# Side-chain changes in a minibinder against cytochrome c oxidase subunit VIb

The target is cytochrome c oxidase subunit VIb from Agaricomycotina, or possibly one domain of it.

Target sequence: MSSAAPKRDDRKRCWDSRDAYFLCLDKANLLAPGSETGSTCAKERKGYEASCAKSWVEYFDKRRVLDARQKAMVAAQEEQNKSRQR

Starting binder sequence: NSSNFSKAEKKELIAILIKHIKKLQKLQKKLEKAADGDEDVEEKLSEIQAEIDIIQDIIEELQ

Predicted complex (target, then binder):
């Protein structure tokens, strides 16, 4: 893993800020970006939006929600499969 | 990993990424007309292409 060139730093900063915000949501047991109340994760969200192009924020936010819904669907299917076996 | 999303979900994500690529391609074409050997402009063109390449790789993984 090589260090990024100076021009690549903008992308690394975006990815890192996204991770910090999503980790904050995880620790708060919040799924959807924007579901937080009050000042919860506000600093992390501001850093994420400031570091990433709007299109990346839109993509990553949507992907997080879809990924969590997909995990829930898989878990539900696995429970259904278990209940079928006698 | 891209097998985790439904076809409809993949389409939603890809649409966002394509919109982003189209904006970058538009900027790229504008800068190519103004490049005229300017190293600062050439560097920005390279950065834009690298961003497009990353987005295209993600689209390929989703498909």
């Amino acid at each position: 893993m090589s260090s990024a060139a100076p021009k690549r730093d903008d992308r690394k900063r975006c990815w890192d800020s996204r991770d910090a915000y999503f980790l904050c949501l995880d620790k708060a047991n919040l799924l959807a970006p924007g579901s937080e109340t009050g000042s919860t994760c506000a600093k992390e969200r501001k850093g994420y939006e400031a570091s990433c192009a709007k299109s990346w924020v839109e993509y990553f936010d949507k992907r997080r929600v879809l990924d969590a819904r997909q995990k829930a669907m898989v878990a539900a299917q696995e429970e259904q499969n278990k209940s079928r076996q006698r | 990993n891209s097998s985790n999303f439904s076809k409809a979900e993949k389409k939603e994500l890809i649409a966002i990424l394509i919109k982003h690529i189209k904006k970058l391609q538009k900027l790229q074409k504008k800068l190519e007309k103004a490049a005229d050997g300017d190293e600062d402009v050439e560097e920005k063109l390279s950065e834009i292409q690298a961003e497009i390449d990353i987005i295209q790789d993600i689209i390929e993984e989703l498909q």

None of these binders has been made or assayed; all structures and binding effects are predictions.

## Phe5Leu and Glu9Asp

Phe5Leu with Glu9Asp gives a predicted gain over the starting design. In the binder's N-terminal loop, Leu5 keeps the phenylalanine's contacts with target Arg63 and Leu66, but not Asp67. On helix 1, the shorter Asp9 still touches target Leu66 and adds a salt bridge to Arg69, although that bridge does not persist in later models. Either change could be responsible. This mutant becomes the reference, the best design so far, on which the next is built and against which it is judged.

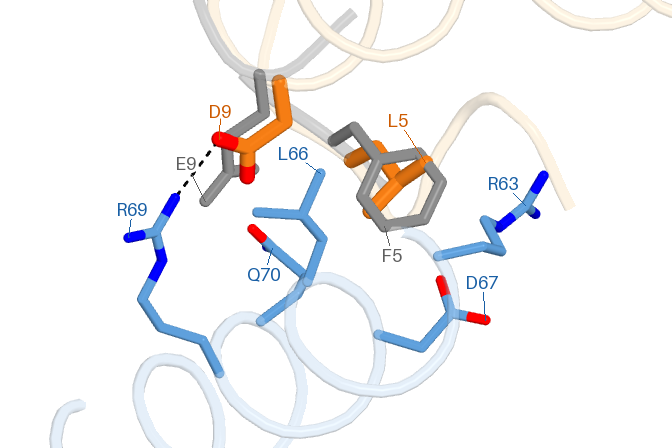
Phe5Leu and Glu9Asp, with old side chains gray, new ones orange, and target residues including Arg63, Leu66 and Arg69 blue. The close-ups each come from a single predicted structure, whose polar contacts are dashed; the text goes by what most predictions agree on, which may be fewer bonds.

## Glu12Val and His20Met

Together, Glu12Val and His20Met on helix 1 are predicted to be harmless but bring no gain, so the reference stands. Val12 replaces a salt bridge to target Lys62 with nonpolar contact against the same residue. Met20 lies against target Ser55 and Trp56, as the histidine does. Both positions may be tolerant, or opposing effects may cancel.

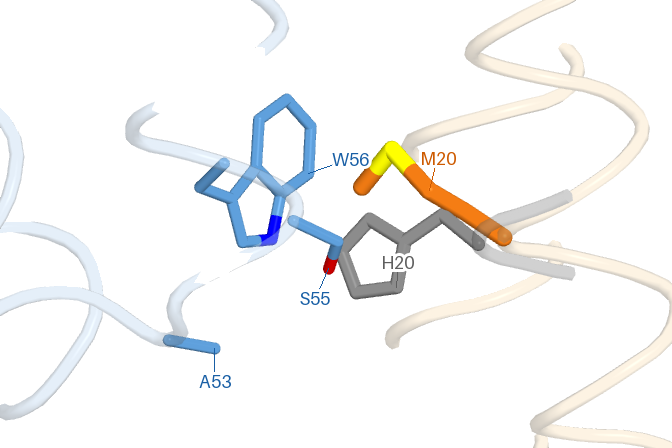
His20Met beside target Ala53, Ser55 and Trp56.

## Ile48Phe and Ile58Ala

The helix 2 changes Ile48Phe and Ile58Ala cause a large predicted loss and are discarded. The mutant cannot be placed reliably on the target. In the reference, binder Ile58 rests against target Trp56, while Ile48 has no consistent partner. Alanine probably covers too little of the tryptophan, though a bulky Phe48 could also disturb the binder's own helix packing.

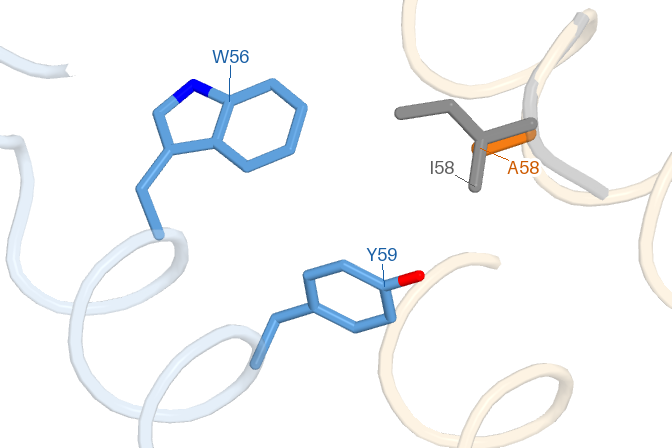
Ile58Ala overlaid on the reference pose, near target Trp56 and Tyr59.

## Lys19Arg and Glu47Asp

With Lys19Arg and Glu47Asp, the design ranks higher and becomes the reference. Arg19 on helix 1 preserves the salt bridge to target Glu58. Asp47 on helix 2 stays against target Lys7 but gives up Pro6. Elsewhere, binder Leu24 and Ile48 now meet target Pro6 and binder Leu27 meets target Ala5, while binder Ile54 leaves target Trp56. Since both changes conserve charge, the benefit may come from a closer fit around the target's N-terminal loop.

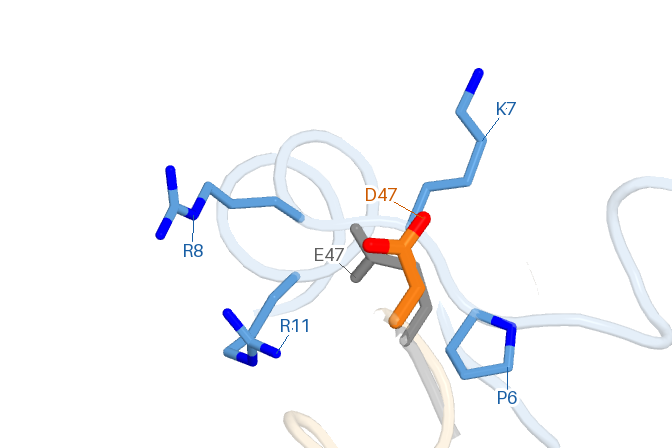
Glu47Asp with target Pro6, Lys7, Arg8 and Arg11.

## Leu13Tyr and Glu51Met

The predicted effect of Leu13Tyr with Glu51Met is strongly negative, and neither is kept. No dependable bound arrangement emerges. In the reference, Leu13 on helix 1 nestles among target Tyr59, Lys62, Arg63 and Leu66, where tyrosine may be too large. Glu51 on helix 2 forms a salt bridge to target Arg11 and a hydrogen bond to Trp56, polar links that methionine cannot reproduce.

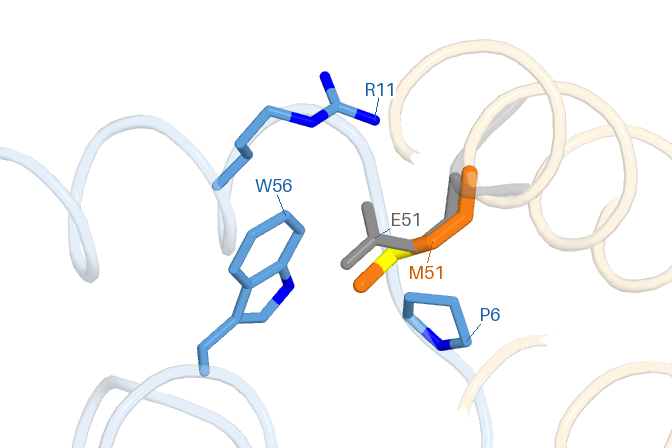
Glu51Met superimposed on the reference pose, with target Pro6, Arg11 and Trp56.

## Asn4Thr and Leu13Trp

The mutant carrying Asn4Thr and Leu13Trp is expected to be a much weaker binder and is set aside. Its position on the target is uncertain. Binder Asn4, in the loop, bonds to target Gln70 through its backbone, which threonine could also do. Suspicion therefore falls on Trp13, whose large indole may not fit the space that leucine fills along the target helix.

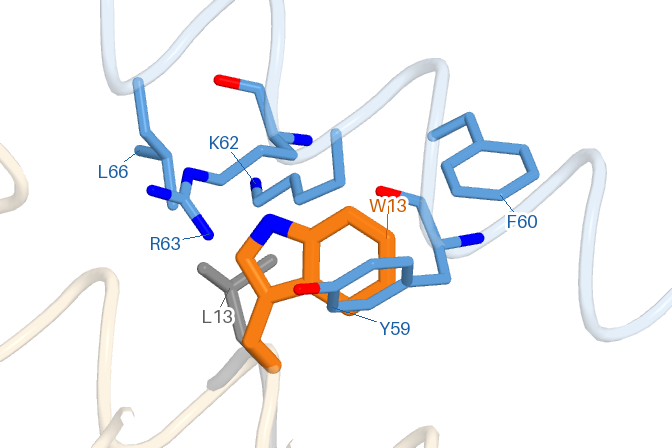
Leu13Trp laid onto the reference pose, among target Tyr59, Lys62, Arg63 and Leu66.

## Leu17Met and Lys44Met

Combining Leu17Met and Lys44Met is predicted to be very harmful, leaving the reference unchanged. Before the changes, Leu17 on helix 1 touches target Tyr59, and Lys44 on helix 2 touches target Ala5. Afterwards there is no trustworthy model of the complex. Methionine could in principle make both contacts, so they do not explain a loss this large.

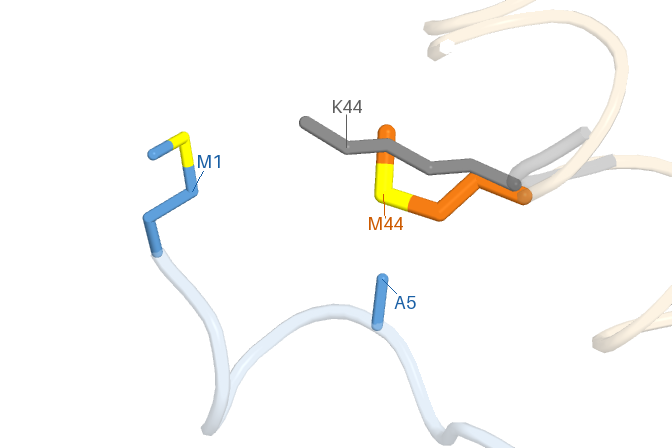
Lys44Met overlaid on the reference pose, near target Met1 and Ala5.

## Leu13Glu and Lys23Asn

Leu13Glu with Lys23Asn, both on helix 1, ranks far lower and is dropped. The binder docks differently: Glu13 touches target Trp56 and Tyr59, hydrogen-bonds to Tyr59 and pairs with Arg63, but lacks the leucine's contacts with Lys62 and Leu66. Binder Asn23 loses a marginal contact with target Ser55. The new polar bonds apparently do not make up for placing a charge in a site suited to leucine.

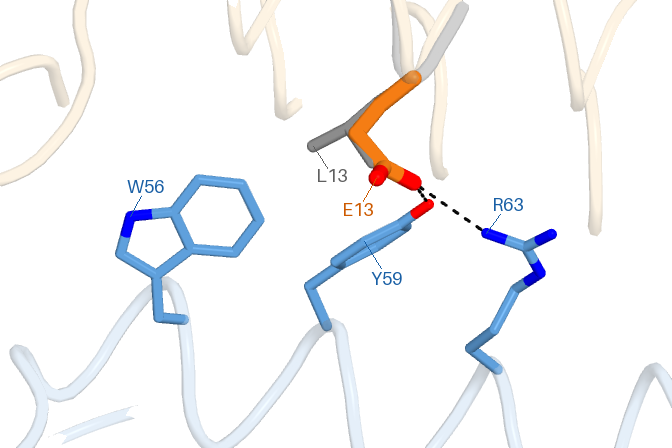
Leu13Glu with target Trp56, Tyr59 and Arg63, the reference binder laid onto the new pose.

## Ser6Asn and Asp9Phe

A predicted loss follows from Ser6Asn and Asp9Phe, so the reference is retained. In the binder loop, Asn6 rests on target Gln70, which serine only grazes. Phe9 extends from target Leu66 to Arg69 and Gln70, and binder Glu12 gains packing against target Lys62. These added contacts do not account for the result; a broader interface is not necessarily a more favorable one.

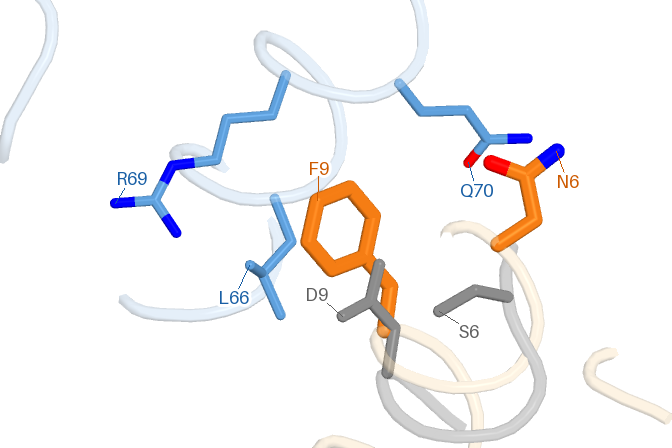
Ser6Asn and Asp9Phe beside target Leu66, Arg69 and Gln70.

## His20Met and Glu51Trp

For His20Met with Glu51Trp the predicted effect is positive, and both enter the reference. Binder Met20 keeps the contacts with target Ser55 and Trp56. Trp51 gives up the glutamate's salt bridge to target Arg11 and hydrogen bond to Trp56. In exchange, it lies among target Pro6, Asp10, Arg11, Trp15 and Trp56 and hydrogen-bonds to the backbone of Lys7. Binder Leu5 and Leu17 also pick up target Asp67 and Trp56, respectively.

An indole, with its broad nonpolar face and hydrogen-bond donor, seems well suited to this partly aromatic site. His20Met brings no gain in its earlier pairing, which hints at Trp51 as the cause, but neither change is tested alone.

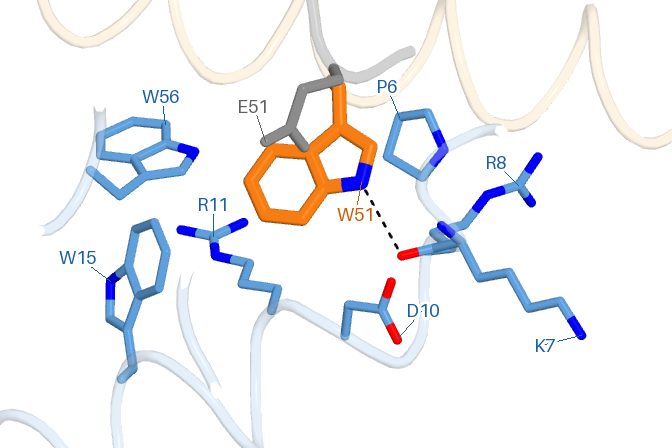
Glu51Trp among target Pro6, Lys7, Asp10, Arg11, Trp15 and Trp56.

## Met20His and Asp47Trp

The reversion Met20His, paired with Asp47Trp, produces a large predicted loss and is not adopted. No bound structure can be assigned with confidence. In the current reference, binder Asp47 touches target Lys7 and Arg8 and forms a salt bridge with Arg8. Tryptophan removes that charge and adds considerable bulk. This seems the likelier problem, because His20 fits against target Ser55 and Trp56 in earlier designs, albeit without binder Trp51.

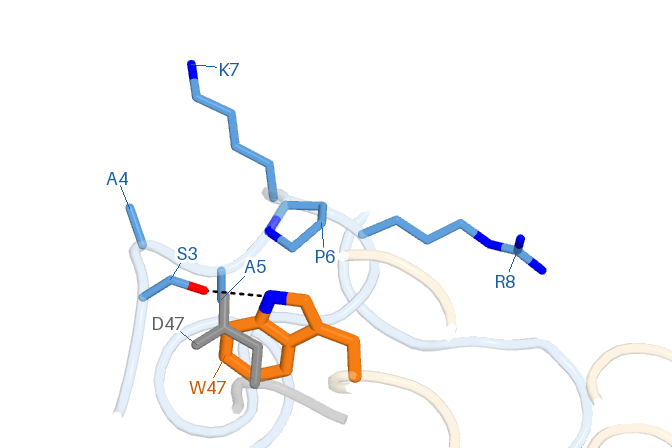
Asp47Trp beside the target stretch from Ser3 to Arg8.

## Arg19Lys and Ala50Gly

With Arg19Lys and Ala50Gly, the mutant is expected to be a weaker binder, and the reference holds. Binder Lys19 lacks the arginine's salt bridge to target Glu58, and binder Ile16 also loses touch with that glutamate. On helix 2, Gly50 gives up the alanine's contact with target Arg8, and Ser46 loses its hydrogen bonds to the same arginine. Lys19 does form the bridge in the starting design, so its shorter reach is at most part of the explanation. Glycine may also loosen the helix.

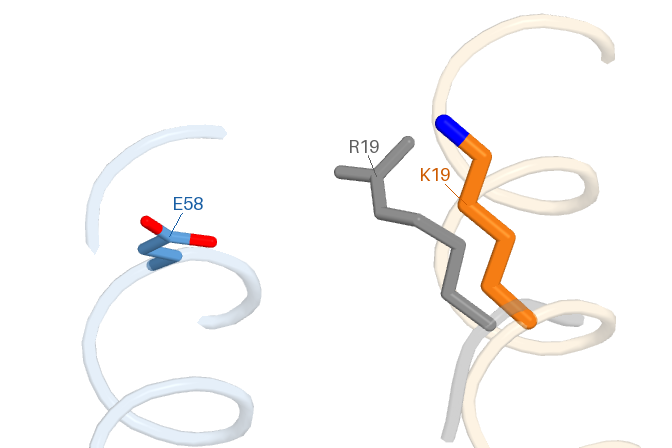
Arg19Lys opposite target Glu58.

## Lys44Met and Asp47Glu

Lys44Met and Asp47Glu together rank far below the reference and are rejected. Binder Met44 loses target Ala5, and Glu47 only brushes target Arg8, with no salt bridge. Binder Ser46 and Ala50 also release Arg8. Glutamate at position 47 is present in the lower-ranked starting design too, suggesting that length matters here as well as charge. However, Lys44Met now appears in two large predicted losses and may share the blame.

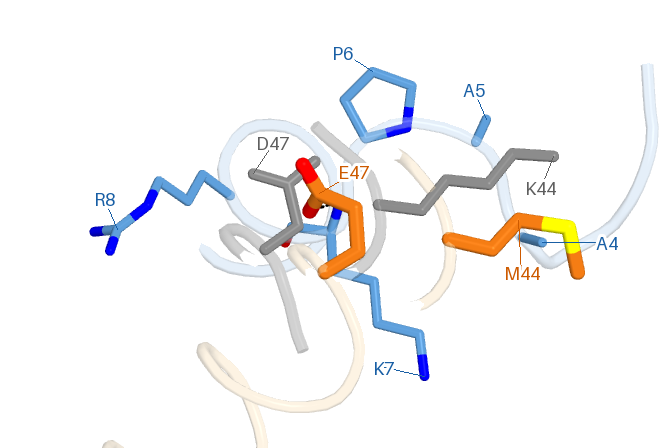
Asp47Glu and Lys44Met along target Ala4 to Arg8.

## Leu5Glu and Asp47Pro

The pair Leu5Glu and Asp47Pro is predicted to be severely harmful and is not carried forward. Binder Glu5 abandons target Arg63, Leu66 and Asp67, and neighboring Asn4 loses its backbone bond to target Gln70. Binder Pro47 retains target Lys7 but not Arg8, which also loses its hydrogen bonds with binder Ser46. A charge probably suits the leucine's site poorly, while proline cannot form a salt bridge and may distort helix 2.

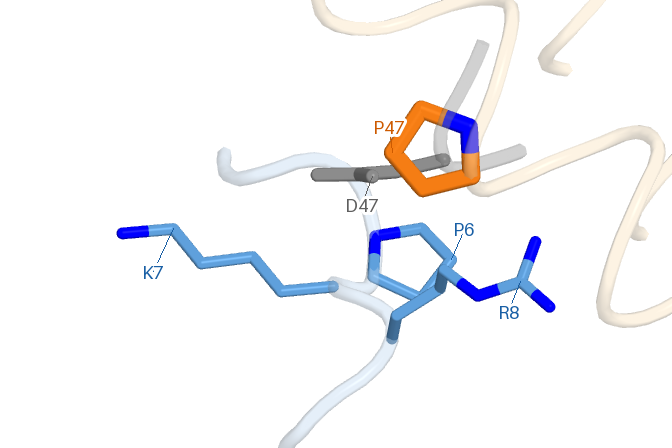
Asp47Pro next to target Pro6, Lys7 and Arg8.

## Leu5Ser and Asp9Ile

Leu5Ser with Asp9Ile has a negative predicted effect, so neither is retained. Binder Ile9 touches target Leu66, as aspartate does. The small, polar Ser5 makes no lasting contact, and the bond from binder Asn4 to target Gln70 disappears again. A sizable hydrophobic side chain at position 5 appears to hold this loop against the target.

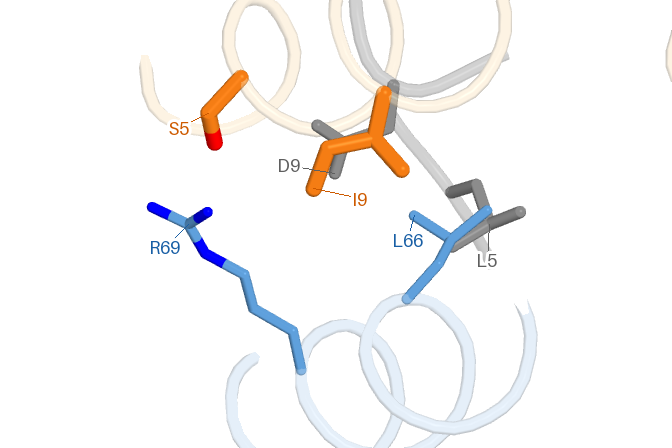
Leu5Ser and Asp9Ile near target Leu66 and Arg69, with the reference binder laid onto the new pose.

## Leu5Gly and Leu17Arg

Introducing Leu5Gly and Leu17Arg leads to a large predicted loss, and the reference stays. The mutant has no reliably modelled binding position. Glycine removes the loop's hydrophobic side chain, while arginine puts a long, charged group where binder Leu17 meets target Trp56 and Tyr59. Either could undermine the interface.

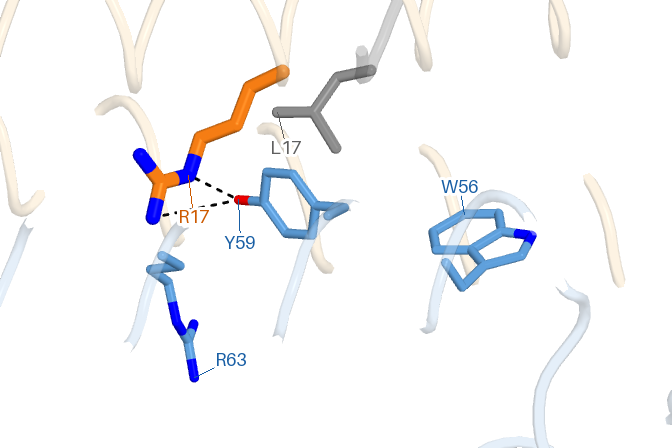
Leu17Arg superimposed on the reference pose, with target Trp56, Tyr59 and Arg63.

## The resulting design and what the predictions favor

The best design overall is the reference established by His20Met and Glu51Trp, which also carries Phe5Leu, Glu9Asp, Lys19Arg and Glu47Asp. It ranks far higher than the starting design, and its interface is predicted with confidence.

Final binder sequence: NSSNLSKADKKELIAILIRMIKKLQKLQKKLEKAADGDEDVEEKLSDIQAWIDIIQDIIEELQ

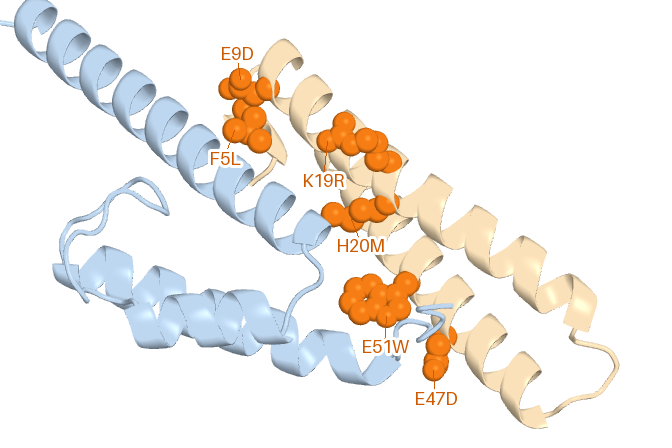
The whole final complex, with the target pale blue, the binder pale orange, and side chains that differ from the start as orange spheres.

Along the target's helical surface from Ser55 to Asp67, the predictions favor medium-sized hydrophobic side chains. Binder Leu5 and Leu13 cover target Arg63 and Leu66, and binder Leu13, Ile16 and Leu17 meet target Tyr59. Binder Leu17, Met20, Ile55 and Ile58 surround target Trp56. At the edge, binder Arg19 pairs with target Glu58, whereas the bridge from binder Glu12 to target Lys62 appears dispensable.

Near the target's N terminus, the predictions favor tryptophan at binder position 51, set among target Pro6, Arg11, Trp15 and Trp56. They also favor a short acidic residue at binder position 47, which joins Ser46 and Ala50 in holding target Arg8.

Because every change is made in a pair, the features to avoid are inferred. On the binder, they are aromatic or acidic residues at position 13, polar residues or glycine at 5, bulky hydrophobic residues at 9, and methionine or arginine at 17. In helix 2, the predictions disfavor methionine at 44, longer side chains or proline at 47, and shortening the side chain at 50 or 58.